User: The target is a HicB family antitoxin from Pseudomonadota, possibly just one domain of it. The binder is an antibody Fv.

Target: MSNTMTYRGYTASLTLDPEDKVIVGRVDDVDDIIMFHAENMVEFEANFHQIVDDYIVACQALGGMPEVPARSKLALP

Starting Fv: VH: EVQLQQSGAEVVRSGASVKLSCTASGFIYTIQNVHWVKQRPEKGLEWIGWIDRNGKPLYVPKFQGKATMTADTSSNTAYLQLSSLTSEDTAVYYCNANPFSVRRLQEYWGQGTLVTVSA VL: DIVMTQSQKFMSTSVGDRVSITCKASQNVDKYLAWYQQKPGQSPKLMIYSASRRYTGVPDRFTGSGSGTDFTLTISNMQSEDLADYFCQQYQSFRWTFGAGTKLELK

Predicted complex (target, then binder):
């Protein structure tokens, strides 16, 4: 079972790591490697939003379009 | 042009500490996670951990207490400090930034810093 | 930790050959597998990510295949500049682990 969070059409799954006492997030359904970590759920959400925003900005700055997850393509505005 | 410039080679005595730096230049966006990797010729590549853009480190257990990662966002510089040095710490240490493997984003590696620990 | 095993430490080859380098993971890493090339005195260079996707600027003679636990990097029409160490790396876990490498040498 995985817990997930969605932001701007991206979905992150979370994995608890009890030894390091962190929550590790990975954006699913894209080929890009988009990962982050946090110590609690408030921080998890903030870090998720930040990394997605930065990813989109970085892709646009390099003259490209950010990857759109296959499941999210039908839901985009 | 985006570059990760690492500090110069170090020769240090056993039991001492050393602090390595990795400075990013040419970036037009905030650097994503910075990873540190240790390489010894016969042991291959070992991941030490990563430090996120907020300065929060995550280490593999082997390097807890040995390695300390910090970052200074104002200078776009990440640091790796190695304490209580032994001969096992003699290696090349690489920084790696922005591990996104998108077609238009590039993965960046520093040139490596050789640390040599003498008796 | 997820152990990445490259059973061949050295491979002898000739220009023009097809070379296949294998990598086995100790547990399922899905498609989260990268291949790196490293030449003496240089930092690693990413060649393949997501098991089969070529990184920017990588010649199409480099092909990655596999998923789960068994992965292969194939170099068709081997060129002299392809002589290097090749490492697999998993990133299914936030804790990266690397294979020990396979060095390509001329016969």
């Amino acid at each position: 079972m995985s817990n997930t969070m969605t932001y701007r059409g991206y979905t992150a799954s979370l994995t608890l790591d009890p030894e390091d006492k962190v929550i590790v997030g990975r954006v699913d359904d894209v080929d890009d490697i988009i990962m982050f970590h946090a110590e609690n759920m408030v921080e998890f959400e903030a870090n998720f939003h930040q990394i997605v925003d930065d990813y989109i900005v970085a892709c646009q700055a390099l003259g490209g379009m950010p990857e759109v997850p296959a499941r999210s393509k039908l839901a985009l505005p | 042009e985006v570059q990760l410039q690492q500090s110069g080679a170090e020769v240090v005595r056993s039991g001492a500490s050393v602090k390595l730096s990795c400075t990013a230049s040419g970036f037009i966006y905030t650097i994503q996670n910075v990873h540190w990797v240790k390489q010894r010729p016969e042991k291959g590549l070992e991941w030490i951990g990563w430090i996120d853009r907020n300065g929060k480190p995550l280490y593999v257990p082997k390097f807890q207490g040995k390695a300390t990662m910090t970052a200074d966002t104002s200078s776009n510089t990440a640091y790796l400090q190695l304490s209580s040095l032994t001969s096992e710490d003699t290696a090349v240490y690489y920084c790696n930034a922005n591990p996104f493997s998108v077609r238009r984003l590039q993965e960046y590696w520093g040139q490596g810093t050789l640390v040599t620990v003498s008796a | 930790d997820i152990v990445m095993t490259q059973s061949q430490k050295f491979m002898s080859t000739s220009v023009g050959d097809r070379v296949s380098i294998t990598c086995k993971a100790s547990q399922n890493v899905d498609k989260y597998l990268a291949w790196y090339q490293q030449k003496p005195g240089q930092s690693p260079k990413l060649m393949i990510y997501s098991a089969s996707r070529r990184y920017t600027g990588v010649p199409d003679r480099f092909t990655g295949s596999g998923s789960g636990t068994d992965f292969t990097l194939t170099i068709s029409n081997m060129q002299s500049e392809d002589l290097a160490d090749y490492f697999c790396q998993q990133y299914q876990s936030f804790r990266w682990t690397f294979g020990a490498g396979t060095k390509l040498e001329l016969k």

What is the site like?

Model: It spans strands carrying Arg26, Met35 and His37, an acidic loop with Asp31 and Asp32 followed by Ile33 and Ile34, and a helical face from Glu43 to Leu62. Antibody residues are labelled by chain and numbered sequentially along it; unlabelled residues are the target's. Every structure and effect on binding here is computed, not measured.

User: Does heavy-chain Arg104Gly + Leu105His improve complementarity? Neither original residue holds a steady contact.

Model: Yes, predicted binding improves, making this the working design. Heavy-chain His105 packs against Leu62, heavy-chain Gly104 grazes Asp32, and heavy-chain Gln32 gains a hydrogen bond to Asp54. The loop may settle more closely, though either mutation could be responsible.

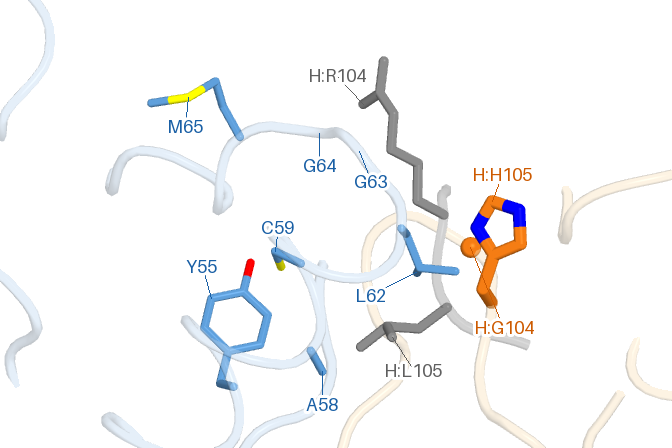
Heavy-chain Arg104Gly + Leu105His near Leu62, with old side chains gray, new ones orange and target residues blue. These views use one predicted model apiece and draw its polar contacts as dashes; the text counts only contacts that most of the models share.

User: Heavy-chain Arg103 touches Cys59 and Gly64, and its backbone hydrogen-bonds to Asp32. How does Arg103Leu affect affinity?

Model: Predicted affinity decreases, and no reliable pose emerges. With no contacts to inspect, one guess is that positive charge helps beside the acidic loop.

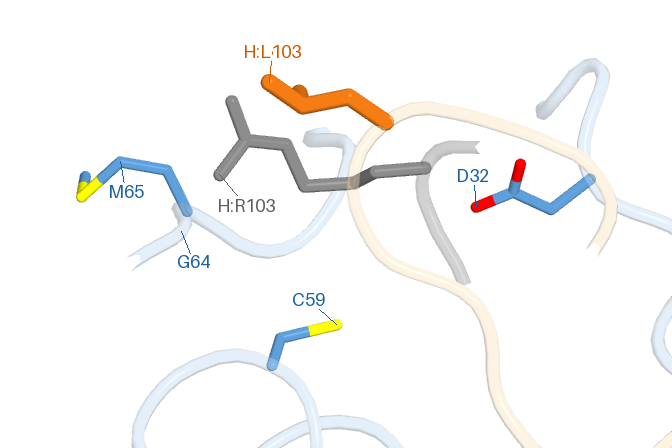
Heavy-chain Arg103Leu with Asp32, Cys59 and Gly64.

User: What does light-chain Gln92Arg do to the favourability of binding? The glutamine hydrogen-bonds to Arg26 through both backbone and side chain.

Model: It goes down in the model. Only the backbone bond survives, and several heavy-chain contacts disappear. Arginine probably makes a poor neighbour for the similarly charged Arg26.

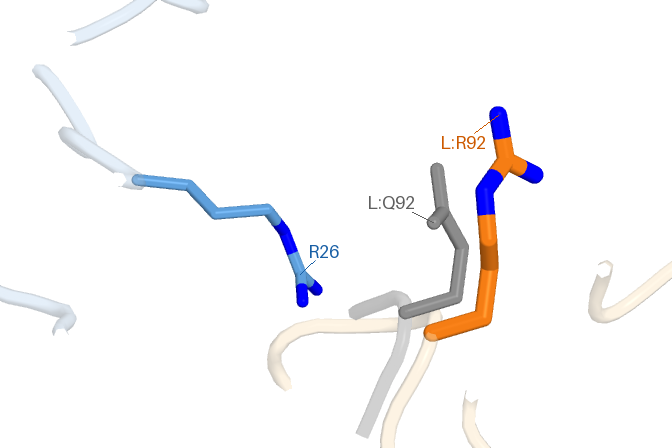
Light-chain Gln92Arg beside Arg26.

User: Heavy-chain Tyr29 rests on Ala58, and heavy-chain Asn54 hydrogen-bonds to Asn47. Is Tyr29Asn + Asn54Phe a better fit?

Model: Yes, modelled binding improves, and this becomes the working design. The pose shifts: heavy-chain Asn29 has no lasting contact, while heavy-chain Phe54 lies across Asn47, Gln50 and Ile51. Covering that helical surface plausibly outweighs the lost contacts, although neither mutation is tested alone.

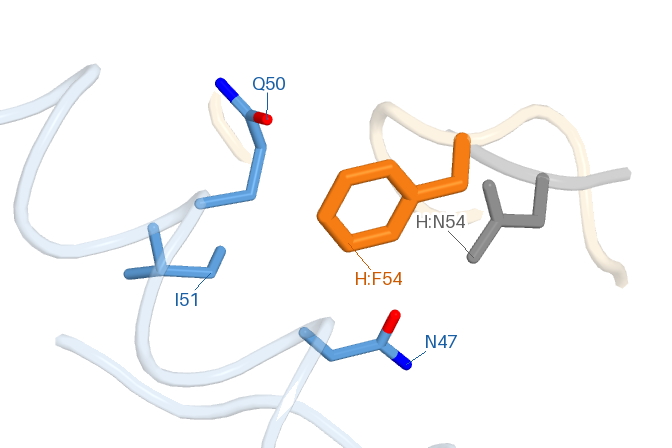
Heavy-chain Asn54Phe with Asn47, Gln50 and Ile51.

User: How does affinity respond to heavy-chain Gln32Ile + Phe54Arg + Gly104Pro? The glutamine now lacks a steady partner, the phenylalanine covers the helix, and the glycine brushes Asp31 and Asp32.

Model: Predicted affinity falls sharply. Heavy-chain Arg54 hydrogen-bonds to His37 and pairs with Glu43, heavy-chain Ile32 grazes Asp54, and heavy-chain Pro104 meets Asp32. Lost helix packing or a stiffened loop may cost more than the new bonds return.

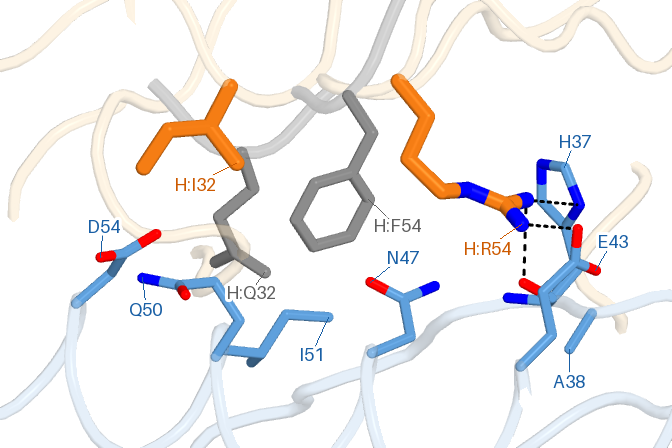
Heavy-chain Phe54Arg + Gln32Ile with His37, Glu43, Ile51 and Asp54.

User: Light-chain Arg53 forms a salt bridge with Asp31. Light-chain Tyr91 packs against Ile33 and bonds to Arg26 through its backbone. Does Arg53Gly + Tyr91Val make binding more favourable?

Model: Computed favourability goes down. The backbone bond remains, but the salt bridge and that Ile33 contact vanish, probably because both replacements are too short to reach.

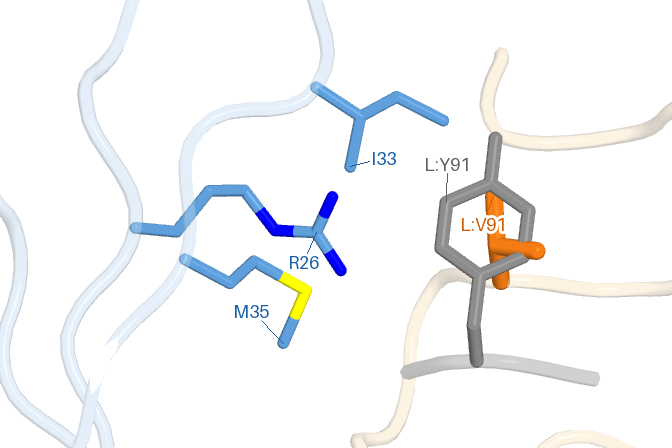
Light-chain Tyr91Val with Arg26, Ile33 and Met35.

User: Does heavy-chain Asn33Trp + His105Leu improve the fit? The asparagine grazes Met35, and the histidine now sits on Ile33.

Model: No, predicted binding is much worse, and the model cannot place the antibody with confidence. Tryptophan may crowd the strand, but the cause is unresolved.

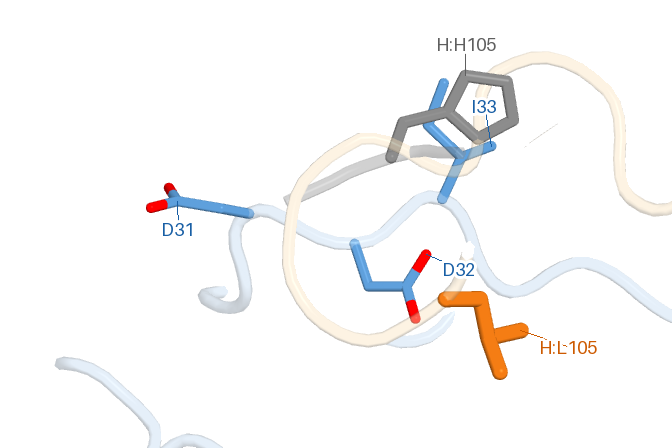
Heavy-chain His105Leu, laid onto the earlier design's pose, near Asp31, Asp32 and Ile33.

User: Heavy-chain Phe100 contacts Ile34, Asp54, Tyr55 and Ala58. What is the effect of Phe100Val on affinity?

Model: Expected affinity drops steeply. Valine keeps Tyr55 and Ala58 but loses Ile34 and Asp54. This lone mutation suggests that a large ring is needed to span the gap between loop and helix.

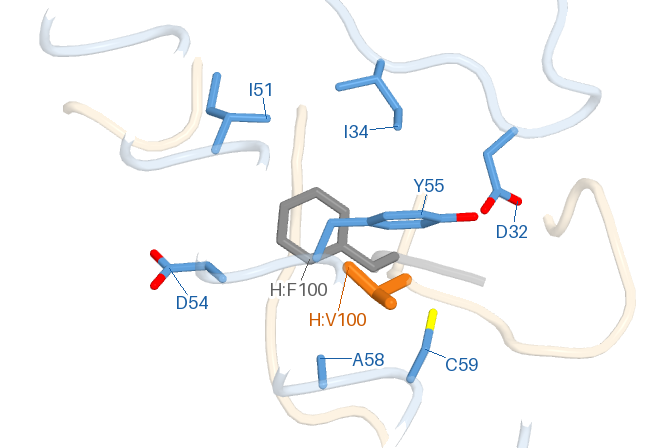
Heavy-chain Phe100Val with Ile34, Asp54, Tyr55 and Ala58.

User: How favourable is binding with heavy-chain His105Ser + light-chain Tyr32Asp? The old rings pack against Ile33 and Arg26, respectively.

Model: Far less favourable, by prediction. The serine's backbone bonds to Asp32, and the aspartate forms a salt bridge with Arg26. Polar groups pay to shed water, so these bonds may not compensate for the lost ring packing.

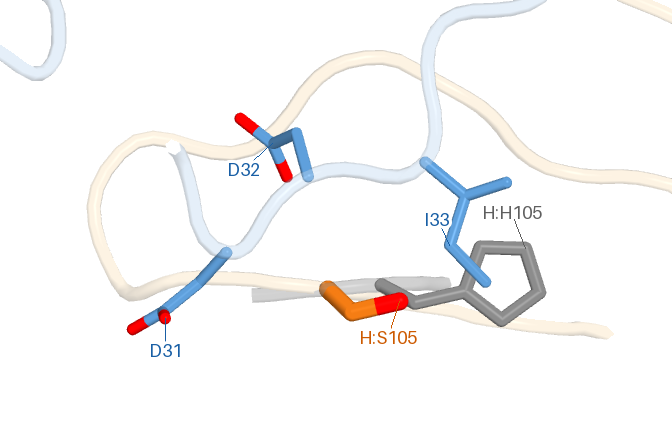
Heavy-chain His105Ser with Asp31, Asp32 and Ile33.

User: Is complementarity better with heavy-chain Asp52Tyr + Phe54Leu + light-chain Arg53Phe? The aspartate skims His37, the phenylalanine covers the helix, and the arginine pairs with Asp31.

Model: No, modelled binding worsens. The tyrosine reaches Phe36, His37 and Ile51, the leucine keeps the helix contacts, and the new phenylalanine touches Asp31. However, the pose shifts and the salt bridges to Asp31 and Glu43 break, which may explain the decline.

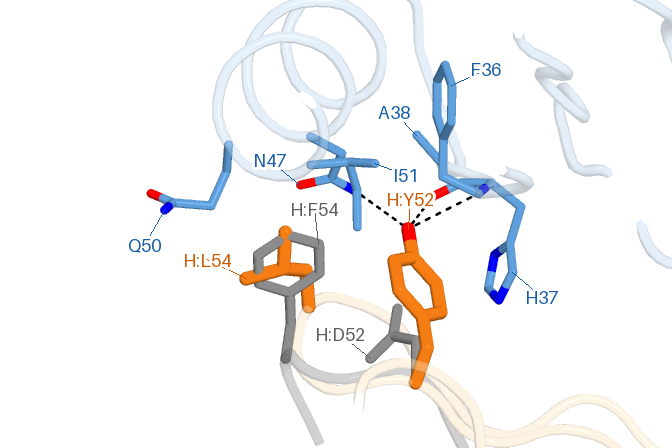
Heavy-chain Asp52Tyr + Phe54Leu with Phe36, His37, Asn47 and Ile51.

User: What happens to affinity with heavy-chain Asn29Phe + Val102Gly + light-chain Trp96Phe? Only the valine has steady contacts, with Cys59 and Gly64.

Model: Predicted affinity increases, and this candidate becomes the working design. Heavy-chain Phe29 covers Ala58 and Ala61, and light-chain Phe96 meets Met35. Heavy-chain residues 101 to 104 now all hydrogen-bond to Asp32. Glycine may let the backbone wrap around that aspartate, though the gain belongs to the trio.

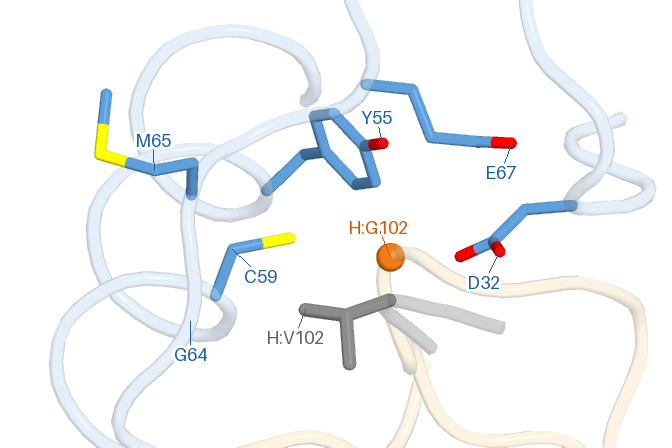
Heavy-chain Val102Gly with Asp32, Cys59 and Gly64.

User: Light-chain Arg95 forms salt bridges with Asp17, Glu19 and Asp20. How does Arg95Pro affect favourability?

Model: It goes up in the prediction, so the working design takes this mutation. Proline holds no steady contact, but heavy-chain Trp50, Asp52 and Pro57 gain interactions with His37. The salt bridges may be worth little, and proline may shape its loop so that the heavy chain seats better.

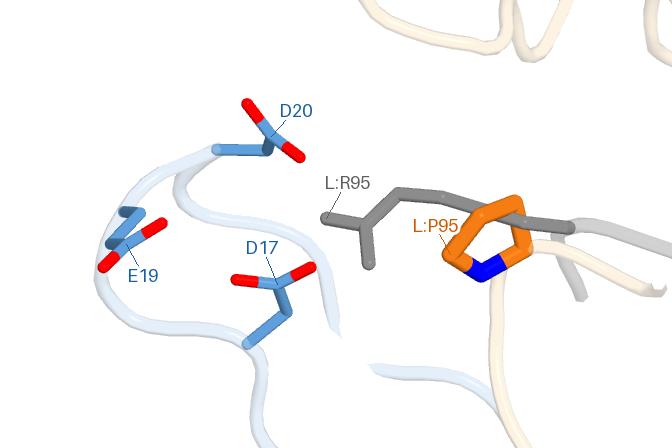
Light-chain Arg95Pro near Asp17, Glu19 and Asp20.

User: Heavy-chain Lys56 pairs with Glu43, and the heavy-chain Gly102 backbone bonds to Asp32. Does Lys56Ile + Gly102Phe improve the interface?

Model: No, computed binding worsens greatly. The isoleucine packs against Val22 and His37 through Glu39, while the phenylalanine only skims Asp32. The pose moves and heavy-chain contacts with Ala58 and Leu62 are lost. Removing both polar anchors may unseat the antibody.

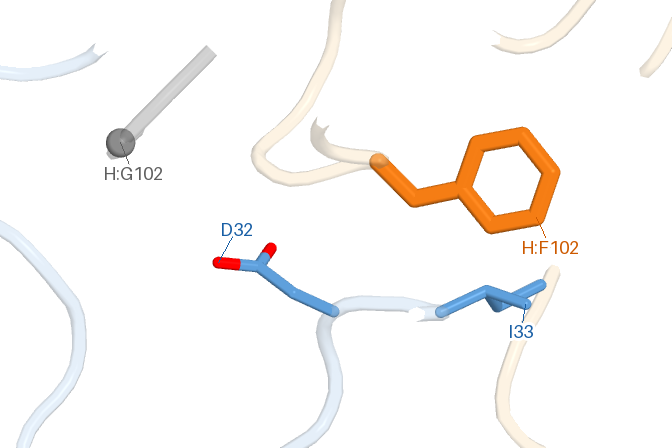
Heavy-chain Gly102Phe near Asp32 and Ile33, with the old binder laid onto the new pose.

User: How does heavy-chain Asn98Leu + Gly102Gln + light-chain Tyr91Lys change affinity? The asparagine grazes Ile33, the glycine bonds to Asp32, and the tyrosine contacts Ile33 and Arg26.

Model: A large decrease is predicted. The leucine packs against Ile33, but the glutamine trades Asp32 for Cys59, Leu62 and Gly64. The lysine retains only the backbone bond to Arg26. A disturbed grip on Asp32 and like charges near Arg26 are both plausible causes.

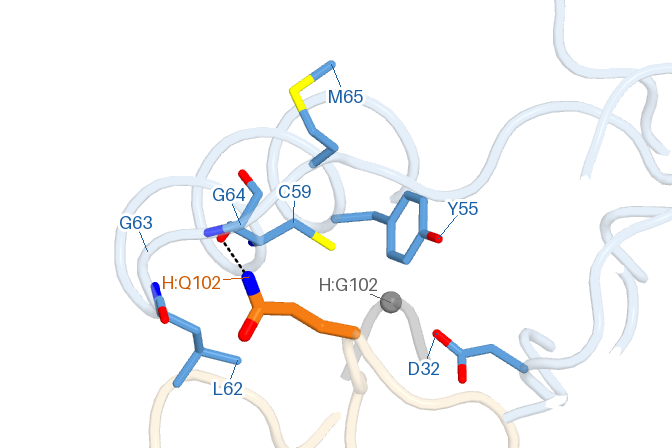
Heavy-chain Gly102Gln with Asp32, Cys59, Leu62 and Gly64.

User: Heavy-chain Arg103 now contributes a backbone bond to Asp32. Does Arg103Lys alter favourability?

Model: It is essentially unaffected in the model, and the working design keeps arginine. Lysine preserves the bond. Given the earlier leucine result, a long, positive side chain may be what counts.

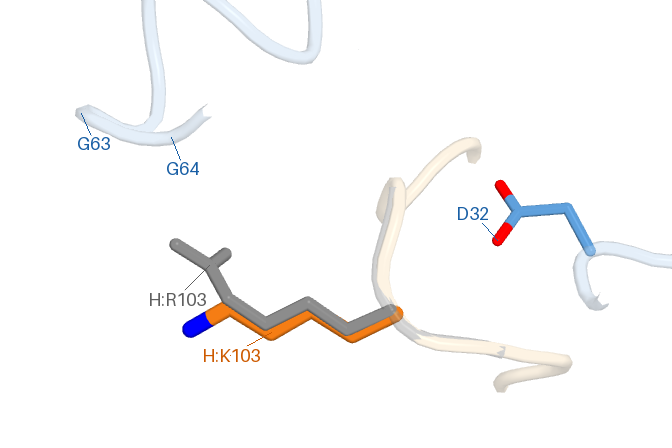
Heavy-chain Arg103Lys with Asp32 and Gly64.

User: Does heavy-chain Phe27Met + light-chain Tyr49Pro fit better? The phenylalanine touches Leu62, and the framework tyrosine touches Ile33.

Model: No, expected binding worsens. Methionine still reaches Leu62, and heavy-chain His105 gains a backbone bond to Asp31, but proline loses Ile33. That loss, or proline straining the framework, could be responsible.

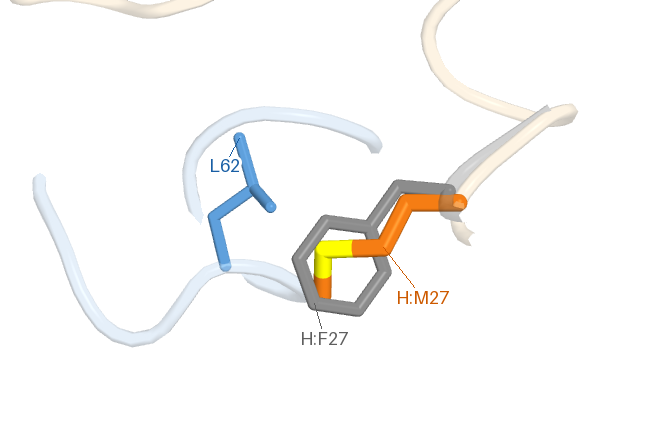
Heavy-chain Phe27Met beside Leu62.

User: What does heavy-chain Asn98Phe + Gly102Val + His105Trp do to affinity? The asparagine and histidine touch Ile33, the former only lightly, and the glycine bonds to Asp32.

Model: Predicted affinity decreases markedly. The phenylalanine only brushes Ile33, the valine leaves Asp32 for Cys59 and Gly64, and the tryptophan contacts Asp32 and Ile33. Heavy-chain Phe54 loses Asn47 and Ile51, so the added bulk may lever the antibody off the helix.

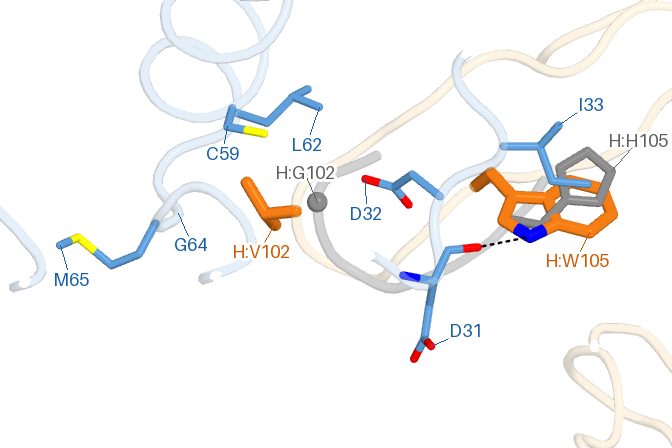
Heavy-chain Gly102Val + His105Trp with Asp32, Ile33, Cys59 and Gly64.

User: Which design comes out best overall?

Model: The working design reached with light-chain Arg95Pro, which has a confidently modelled interface and far better predicted binding than the start. It carries heavy-chain Tyr29Phe + Asn54Phe + Val102Gly + Arg104Gly + Leu105His and light-chain Arg95Pro + Trp96Phe.

Final Fv: VH: EVQLQQSGAEVVRSGASVKLSCTASGFIFTIQNVHWVKQRPEKGLEWIGWIDRFGKPLYVPKFQGKATMTADTSSNTAYLQLSSLTSEDTAVYYCNANPFSGRGHQEYWGQGTLVTVSA VL: DIVMTQSQKFMSTSVGDRVSITCKASQNVDKYLAWYQQKPGQSPKLMIYSASRRYTGVPDRFTGSGSGTDFTLTISNMQSEDLADYFCQQYQSFPFTFGAGTKLELK

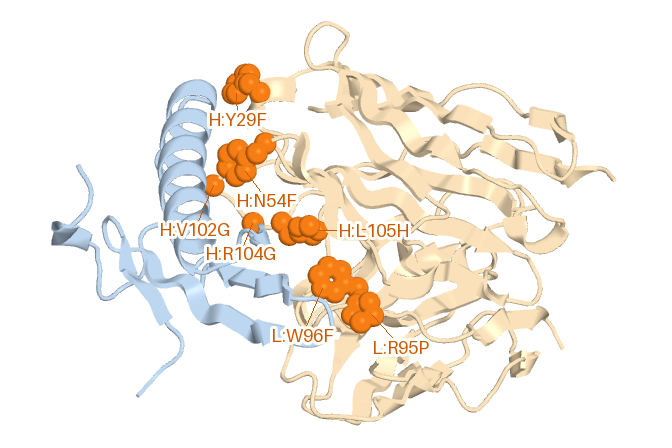
The whole final complex, with the target pale blue, the binder pale orange and side chains that differ from the start as orange spheres.

User: What does this target want from a binder?

Model: The predictions favor aromatic rings on its helical face: most clearly heavy-chain Phe100 against Ile34 and Tyr55, with heavy-chain Phe54 on Ile51 and Phe29 on Ala58. Around Ile33 they favor heavy-chain His105 and light-chain Tyr49 and Tyr91, while heavy-chain Trp50 covers Met35 through His37.

At Asp32 they favor a loop offering backbone hydrogen bonds, with glycine at heavy-chain 102 and 104 and arginine or lysine at 103. The best design also keeps salt bridges from light-chain Arg53 to Asp31, heavy-chain Lys56 to Glu43 and heavy-chain Arg53 to Asp54. Yet proline does better than a salt-bridging arginine at light-chain 95.

They argue against shrinking heavy-chain Phe100, placing positive charge beside Arg26, adding bulk at heavy-chain 102, and trading ring packing for polar bonds. Preferences drawn from combined mutations remain the least certain.